Binder design against a UTRA domain-containing protein

The target is a UTRA domain-containing protein from Gammaproteobacteria, possibly just one domain of it.

Target sequence: MLRTRVGAPAKAAAALGLAEGDEVIKLRRLRLLNGSPVSLETTYIPPRFLPEPAELEHSLYALWQSRGIVPEDKHFLLKAVSCSDEVAELLNVPCGAPLLHIIQTSRNAQGEALEFSDILCRSDVYEFEVNG

Starting minibinder sequence: PTYRIRLGLTAELHLILYIIRVDDDGNKRVIAREHFEPDGKTHPPRYDLPDDNGKVRIVTVEVVYN

In silico complex, binder last:
Amino acid sequence: MLRTRVGAPAKAAAALGLAEGDEVIKLRRLRLLNGSPVSLETTYIPPRFLPEPAELEHSLYALWQSRGIVPEDKHFLLKAVSCSDEVAELLNVPCGAPLLHIIQTSRNAQGEALEFSDILCRSDVYEFEVNG
Amino acid sequence: PTYRIRLGLTAELHLILYIIRVDDDGNKRVIAREHFEPDGKTHPPRYDLPDDNGKVRIVTVEVVYN
């Protein structure tokens, strides 16, 4: 898992209620199934909700639960897109291959945006939990 | 109960969406099945997925050709 502090890109800033270039935590994860890459997940988090990114081991939501941070409201935008050259190399698929593109935003009970996630998945079958 | 979203793409770029309810015993039941063609439009299916707190999830589907 890659964890860096970056300036928020325009889309993440808008979703998080921040200005473009404001500091955010960027998480990037390449998920494997049986040793083969299946998804590339990029998540942007306001620093106040992950002030020490090195403390994140495996599950952001488990860490948040331990700290009383509760993602109450989740929104998903689901798309199909053609794979870029960079992503094709990372996912070991042909350039132009169709991918599932999942854009997820989570908010707490106060309406504060906790995360903006951009997920690109191989076009096979992808399953994830929509836990309340 | 918990809920899972299962997604797939066909070779024709049709998006297949399943909503799966998992009861407390782990039994799975498909409660919604949707098939979206790539028409460039936003299809805002809304699924009322109550948890123990009554939380509702909204799923908006947009298929985009690039």

All structures and outcomes here are computed rather than measured, so real binding may differ.

L7K changes the binder's first strand, where L7 rests against target L78, I102 and F128 and makes a backbone hydrogen bond with target Y126. Would this design outcompete the template, meaning the best design so far?

Prediction: No, it would plausibly lose, and its placement on the target is uncertain. Lysine probably puts an unpartnered charge into a hydrophobic patch. The starting sequence remains the template.

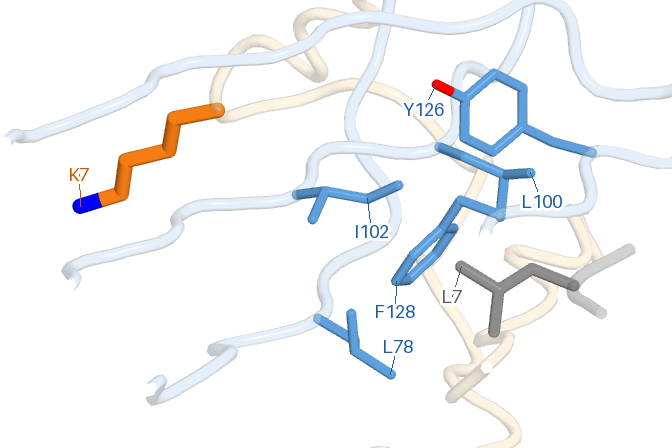
L7K laid onto the template's pose near target L78, I102 and F128, with the old side chain gray, the new one orange and target residues blue. Dashes in these pictures mark polar contacts in a single prediction; some don't hold up in repeat predictions, and the text doesn't count them.

In I5M/R57Y, binder I5 contacts target F128 and V130, while R57, in strand 5, only grazes target E72, N131 and G132. Is the pair affinity-enhancing, affinity-reducing or neutral?

Prediction: Affinity-reducing. No reliable pose emerges, and this design alone cannot show which swap is responsible. The pair is dropped.

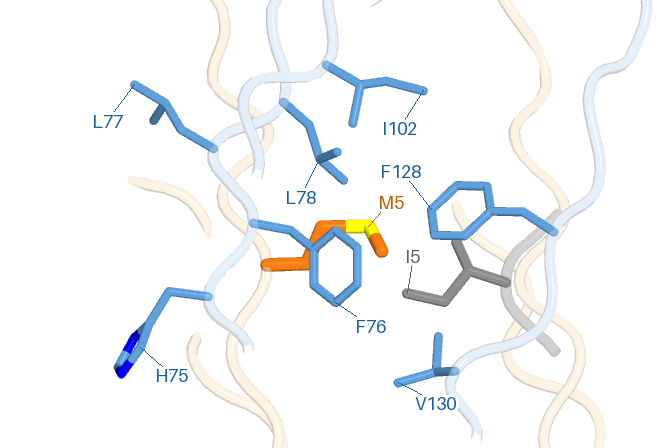
I5M overlaid on the template's pose near target F76, F128 and V130.

Y3K/R6V alters strand 1, where Y3 pairs its backbone with target V130 and R6 lies against target V125 and E127. Keep or toss?

Prediction: Toss; binding is expected to worsen, with no dependable pose. Losing a positive charge beside acidic target E127 could matter, but so could losing the tyrosine.

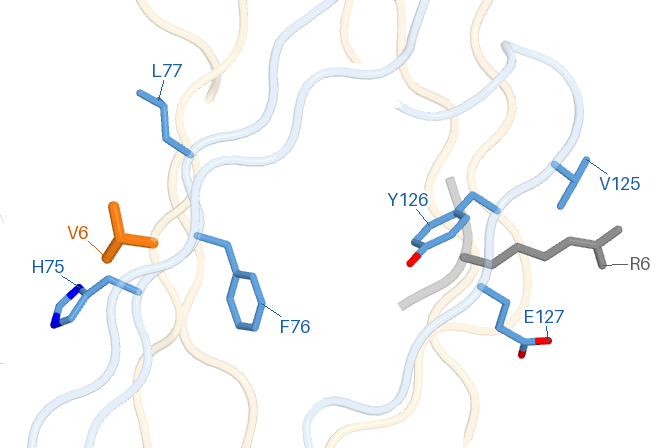
R6V overlaid on the template's pose near target V125 and E127.

L9F enlarges a strand 1 residue that touches target A80, P98, L100 and S123, and shares a backbone hydrogen bond with that serine. Is this design a better binder than the template?

Prediction: No, they are on par. Phenylalanine preserves the hydrophobic character, but its pose is too uncertain to show that it fits. L9 stays.

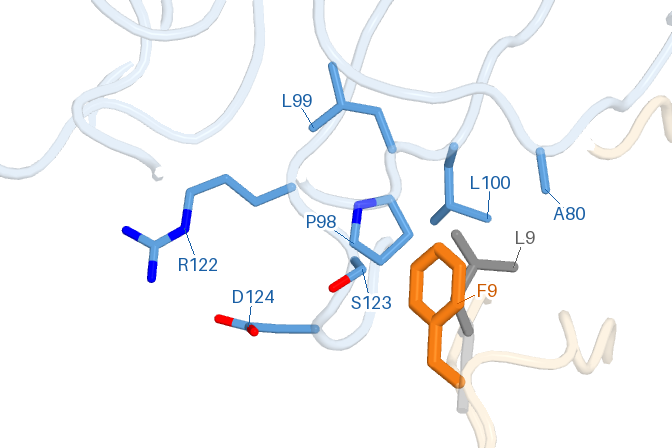
L9F overlaid on the template's pose near target A80, P98, L100 and S123.

I5M by itself replaces the isoleucine that lies on target F128 and V130 and pairs with the backbone of F128. Would it bind less well than the template?

Prediction: No, it would bind better, and it becomes the template. M5 touches target V130 and now F76, although contacts from binder R6 to target V125 and from binder L9 to the target S123 backbone drop out. The longer, flexible side chain probably reaches more hydrophobic surface. This points to R57Y as the liability in the earlier pair.

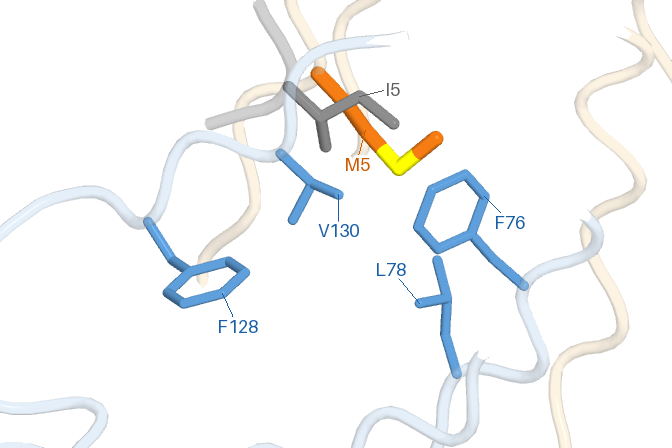
I5M beside target F76, L78, F128 and V130.

E62Y falls in strand 5, where E62 touches target L77 and forms backbone hydrogen bonds with target F76 and L78. Would it outcompete the template?

Prediction: No, it would plausibly lose by a wide margin, with no clear docking position. A bulky ring may disturb the strand pairing, or the charge may matter. E62 stays.

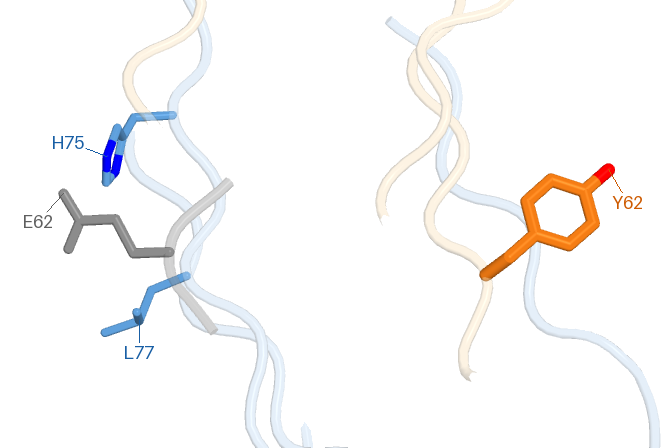
E62Y overlaid on the template's pose near target H75 and L77.

L7W replaces the leucine now nestled among target L78, L100, I102 and F128. Does it enhance affinity, reduce it or leave it unchanged?

Prediction: It reduces affinity and is dropped. W7 touches target L100, I102 and Y126 but loses L78 and F128. Tryptophan seems too large to sit where leucine does, so hydrophobicity alone is not enough.

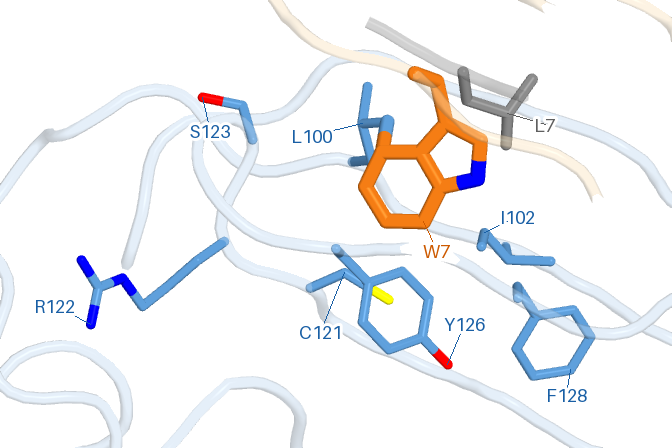
L7W beside target L100, I102, Y126 and F128.

V63I lengthens a strand 5 side chain that just brushes target L78. Keep or toss?

Prediction: Toss; modelled binding worsens. I63 settles against target L78, and binder V61 picks up target F76. These added contacts do not explain the decline.

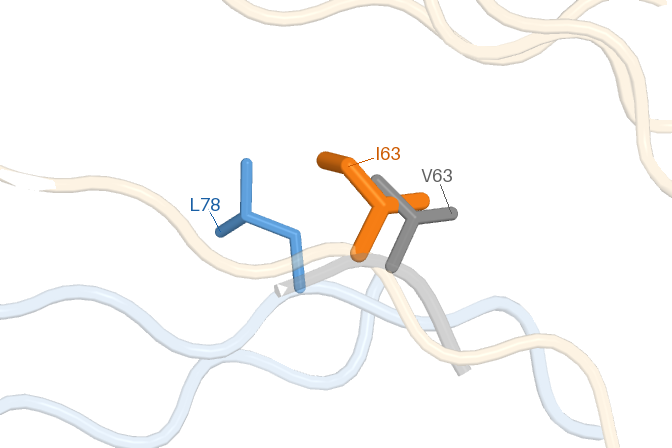
V63I beside target L78.

R6K replaces the arginine that lies against target E127 and forms a salt bridge with it. Is this version the better binder?

Prediction: No, it is far poorer, and its pose is unresolved. Since the charge is preserved, arginine's reach and broad hydrogen-bonding tip probably matter. R6 stays.

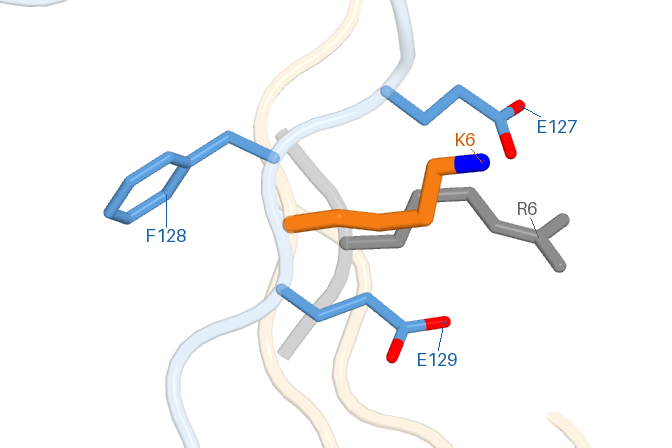
R6K overlaid on the template's pose near target E127, F128 and E129.

L7Q/V64T changes strands 1 and 5. Binder L7 sits among target L78, L100, I102 and F128, while V64 touches target L77 and K79 and pairs with the L78 backbone. Would this design bind less well?

Prediction: Yes, much less well, with no trustworthy pose. Both swaps make nonpolar contact sites polar, which may be costly, but their effects cannot be separated. Neither is kept.

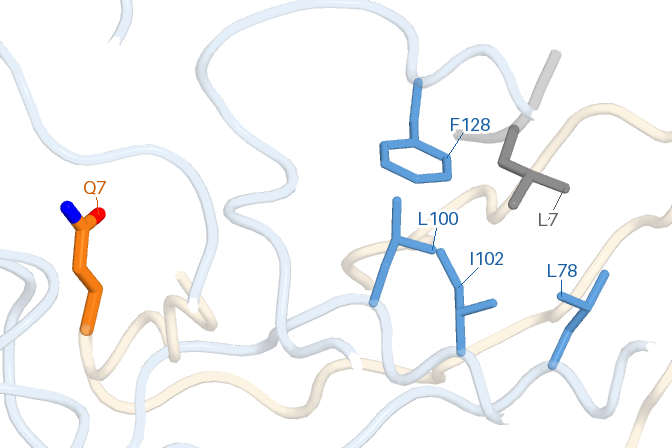
L7Q overlaid on the template's pose near target L78, L100, I102 and F128.

In V61M/Y65D, binder V61 in strand 5 rests on target L78, and Y65, in a loop, rests on target A80. Would the pair outcompete the template?

Prediction: No, it would plausibly fall far behind, and it cannot be placed reliably. Methionine may fit poorly, or aspartate may forfeit a nonpolar contact. The template is unchanged.

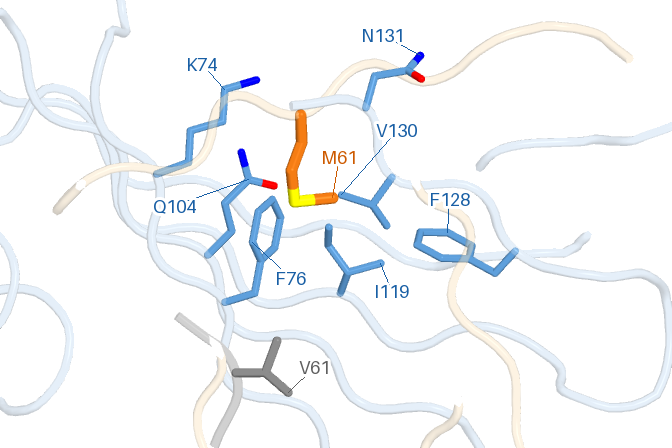
V61M overlaid on the template's pose near target F76, F128 and V130.

M5Q replaces the methionine touching target F76 and V130. How would you categorise its effect on affinity?

Prediction: Strongly affinity-reducing, with an uncertain pose. Glutamine is about as long as methionine but polar, suggesting that this site needs hydrophobicity as well as reach. M5 stays.

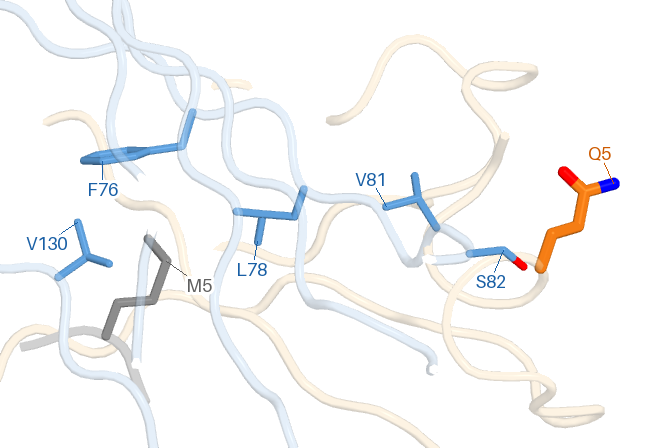
M5Q overlaid on the template's pose near target F76, L78 and V130.

R57H changes the strand 5 arginine that now skims target P71, E72 and G132. Keep or toss?

Prediction: Keep; binding is expected to improve, and R57H joins the template. H57 hydrogen-bonds to the backbone of target E72 and lies against E72 and N131. A compact polar ring may fit where the longer arginine and bulkier tyrosine do not.

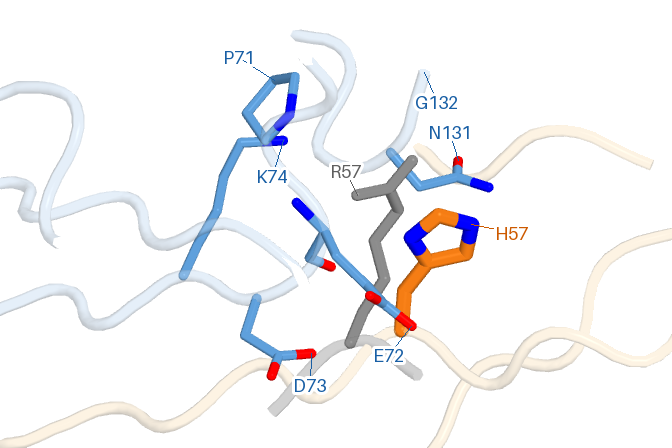
R57H beside target P71, E72, N131 and G132.

P45V lies in strand 4, where P45 has no consistent contact with the target. Is this design a better binder than the template?

Prediction: Yes, it is better, and it is carried forward. V45 has no consistent contact either, but binder L9 gains target P98, binder V61 gains target F76, and binder E62 gains target H75. Valine suits strands and restores the backbone NH that proline lacks, so it may help by steadying the binder's fold.

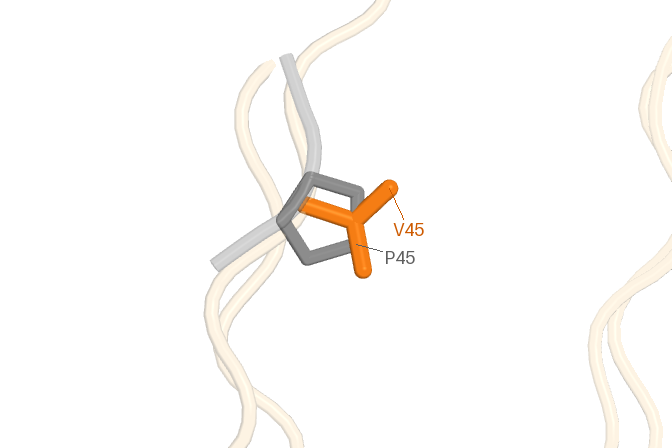
P45V, with no target residue close enough to be drawn.

L13A shortens a strand 2 residue that leans on target P98. Would it bind less well?

Prediction: Yes, far less well. A13 only brushes target A80. Binder E62 gains target L77, but binder R4 loses its packing on target E127 and F128, and binder M5 loses target V130. Leucine probably braces the wider interface, and it stays.

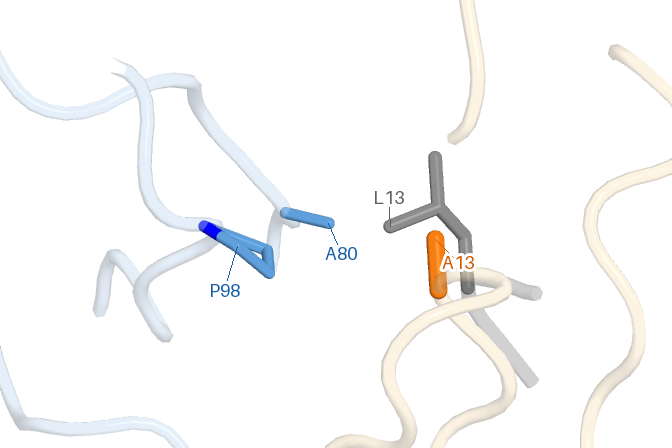
L13A beside target A80 and P98.

V59D replaces a strand 5 valine that rests on target F76. Would it outcompete the template?

Prediction: No, it would plausibly lose badly, so V59 stays. The binder shifts, with D59 hydrogen-bonding to target H75 and the F76 backbone. Binder K55 gains backbone bonds to target E72 and K74, and binder M5 reaches target L78, but binder Y3 and R4 lose target N131 and F128, respectively. The new bonds apparently cannot make up for the lost hydrophobic fit.

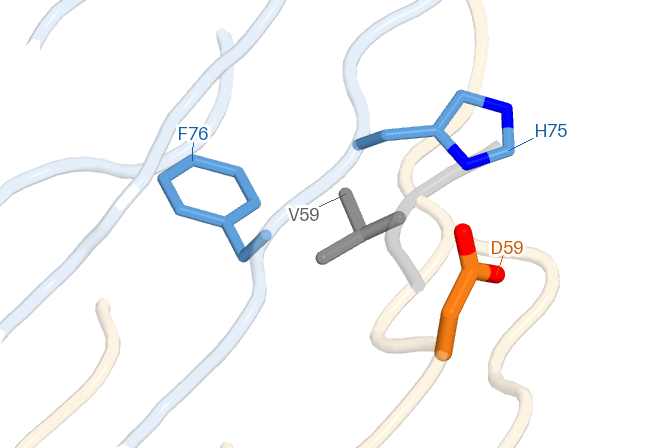
V59D beside target H75 and F76, with the old binder laid onto the new pose.

L7V trims the leucine that now contacts target L78, I102 and F128 and pairs with the Y126 backbone. Is it affinity-enhancing, affinity-reducing or neutral?

Prediction: About neutral, so L7 stays. V7 keeps the backbone bond and touches target L78 and L100, while binder R4, L15 and V64 lose target F128, L100 and K79, respectively. The site seems to tolerate a smaller aliphatic residue better than a bulky or charged one.

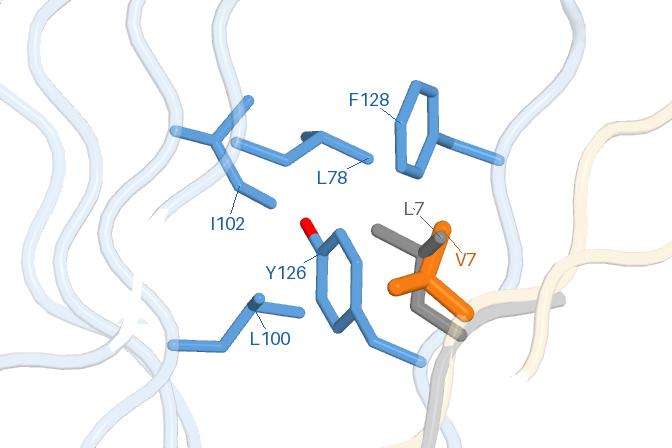
L7V beside target L78, L100, I102, Y126 and F128.

In G8A/L15V, binder G8 in strand 1 grazes target S123, and L15 in strand 2 lies against target L78 and L100. Keep or toss?

Prediction: Keep; computed binding improves. A8 lightly touches target S123 and D124, while V15 retreats to slight contact with target L78 and L100. These contacts do not explain the gain. Alanine may stiffen its strand, or valine may ease crowding, but neither can be credited alone.

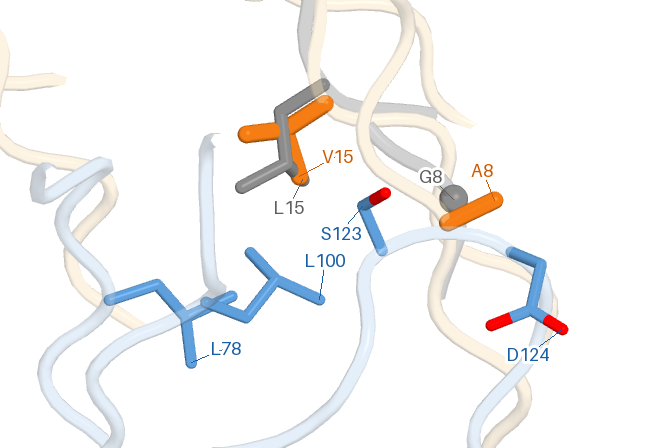
G8A/L15V beside target L78, L100, S123 and D124.

The best design overall carries I5M/G8A/L15V/P45V/R57H. It has a confidently modelled interface and is predicted to bind far better than the start.

Final sequence: PTYRMRLALTAELHVILYIIRVDDDGNKRVIAREHFEPDGKTHPVRYDLPDDNGKVHIVTVEVVYN

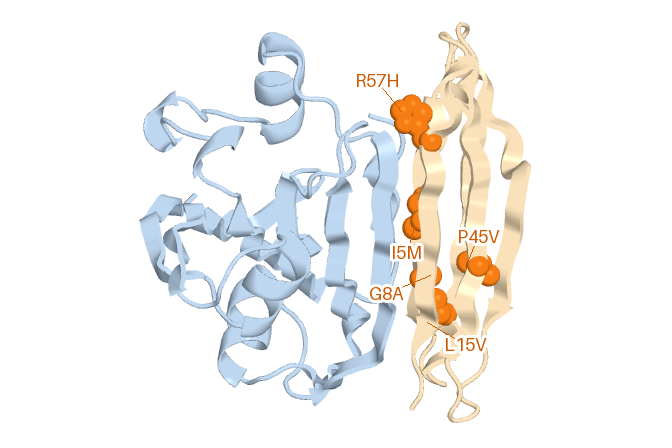
The final complex, with the target pale blue, the binder pale orange and side chains that differ from the start as orange spheres.

The predictions favor a binder that pairs with two target strands: binder strand 1 along target Y126 to V130, and strand 5 along target K74 to L78. Hydrophobic side chains cover the nearby surface, with methionine at binder position 5 on target F76, F128 and V130, and leucine or valine at 7 near target L78 and L100. Valines at 59, 61, 63 and 64 line the target's F76 to K79 stretch, and leucines at 9 and 13 meet target P98.

Among polar residues, the predictions favor arginine at binder position 6, joining R4 in salt bridges to target E127, histidine at 57 by target E72, and glutamate at 62. Away from the interface, they prefer valine to proline at 45. They disfavor polar or charged side chains at 5, 7 and 59, extra bulk at 7, 62 and 63, lysine at 6, and trimming 13 to alanine.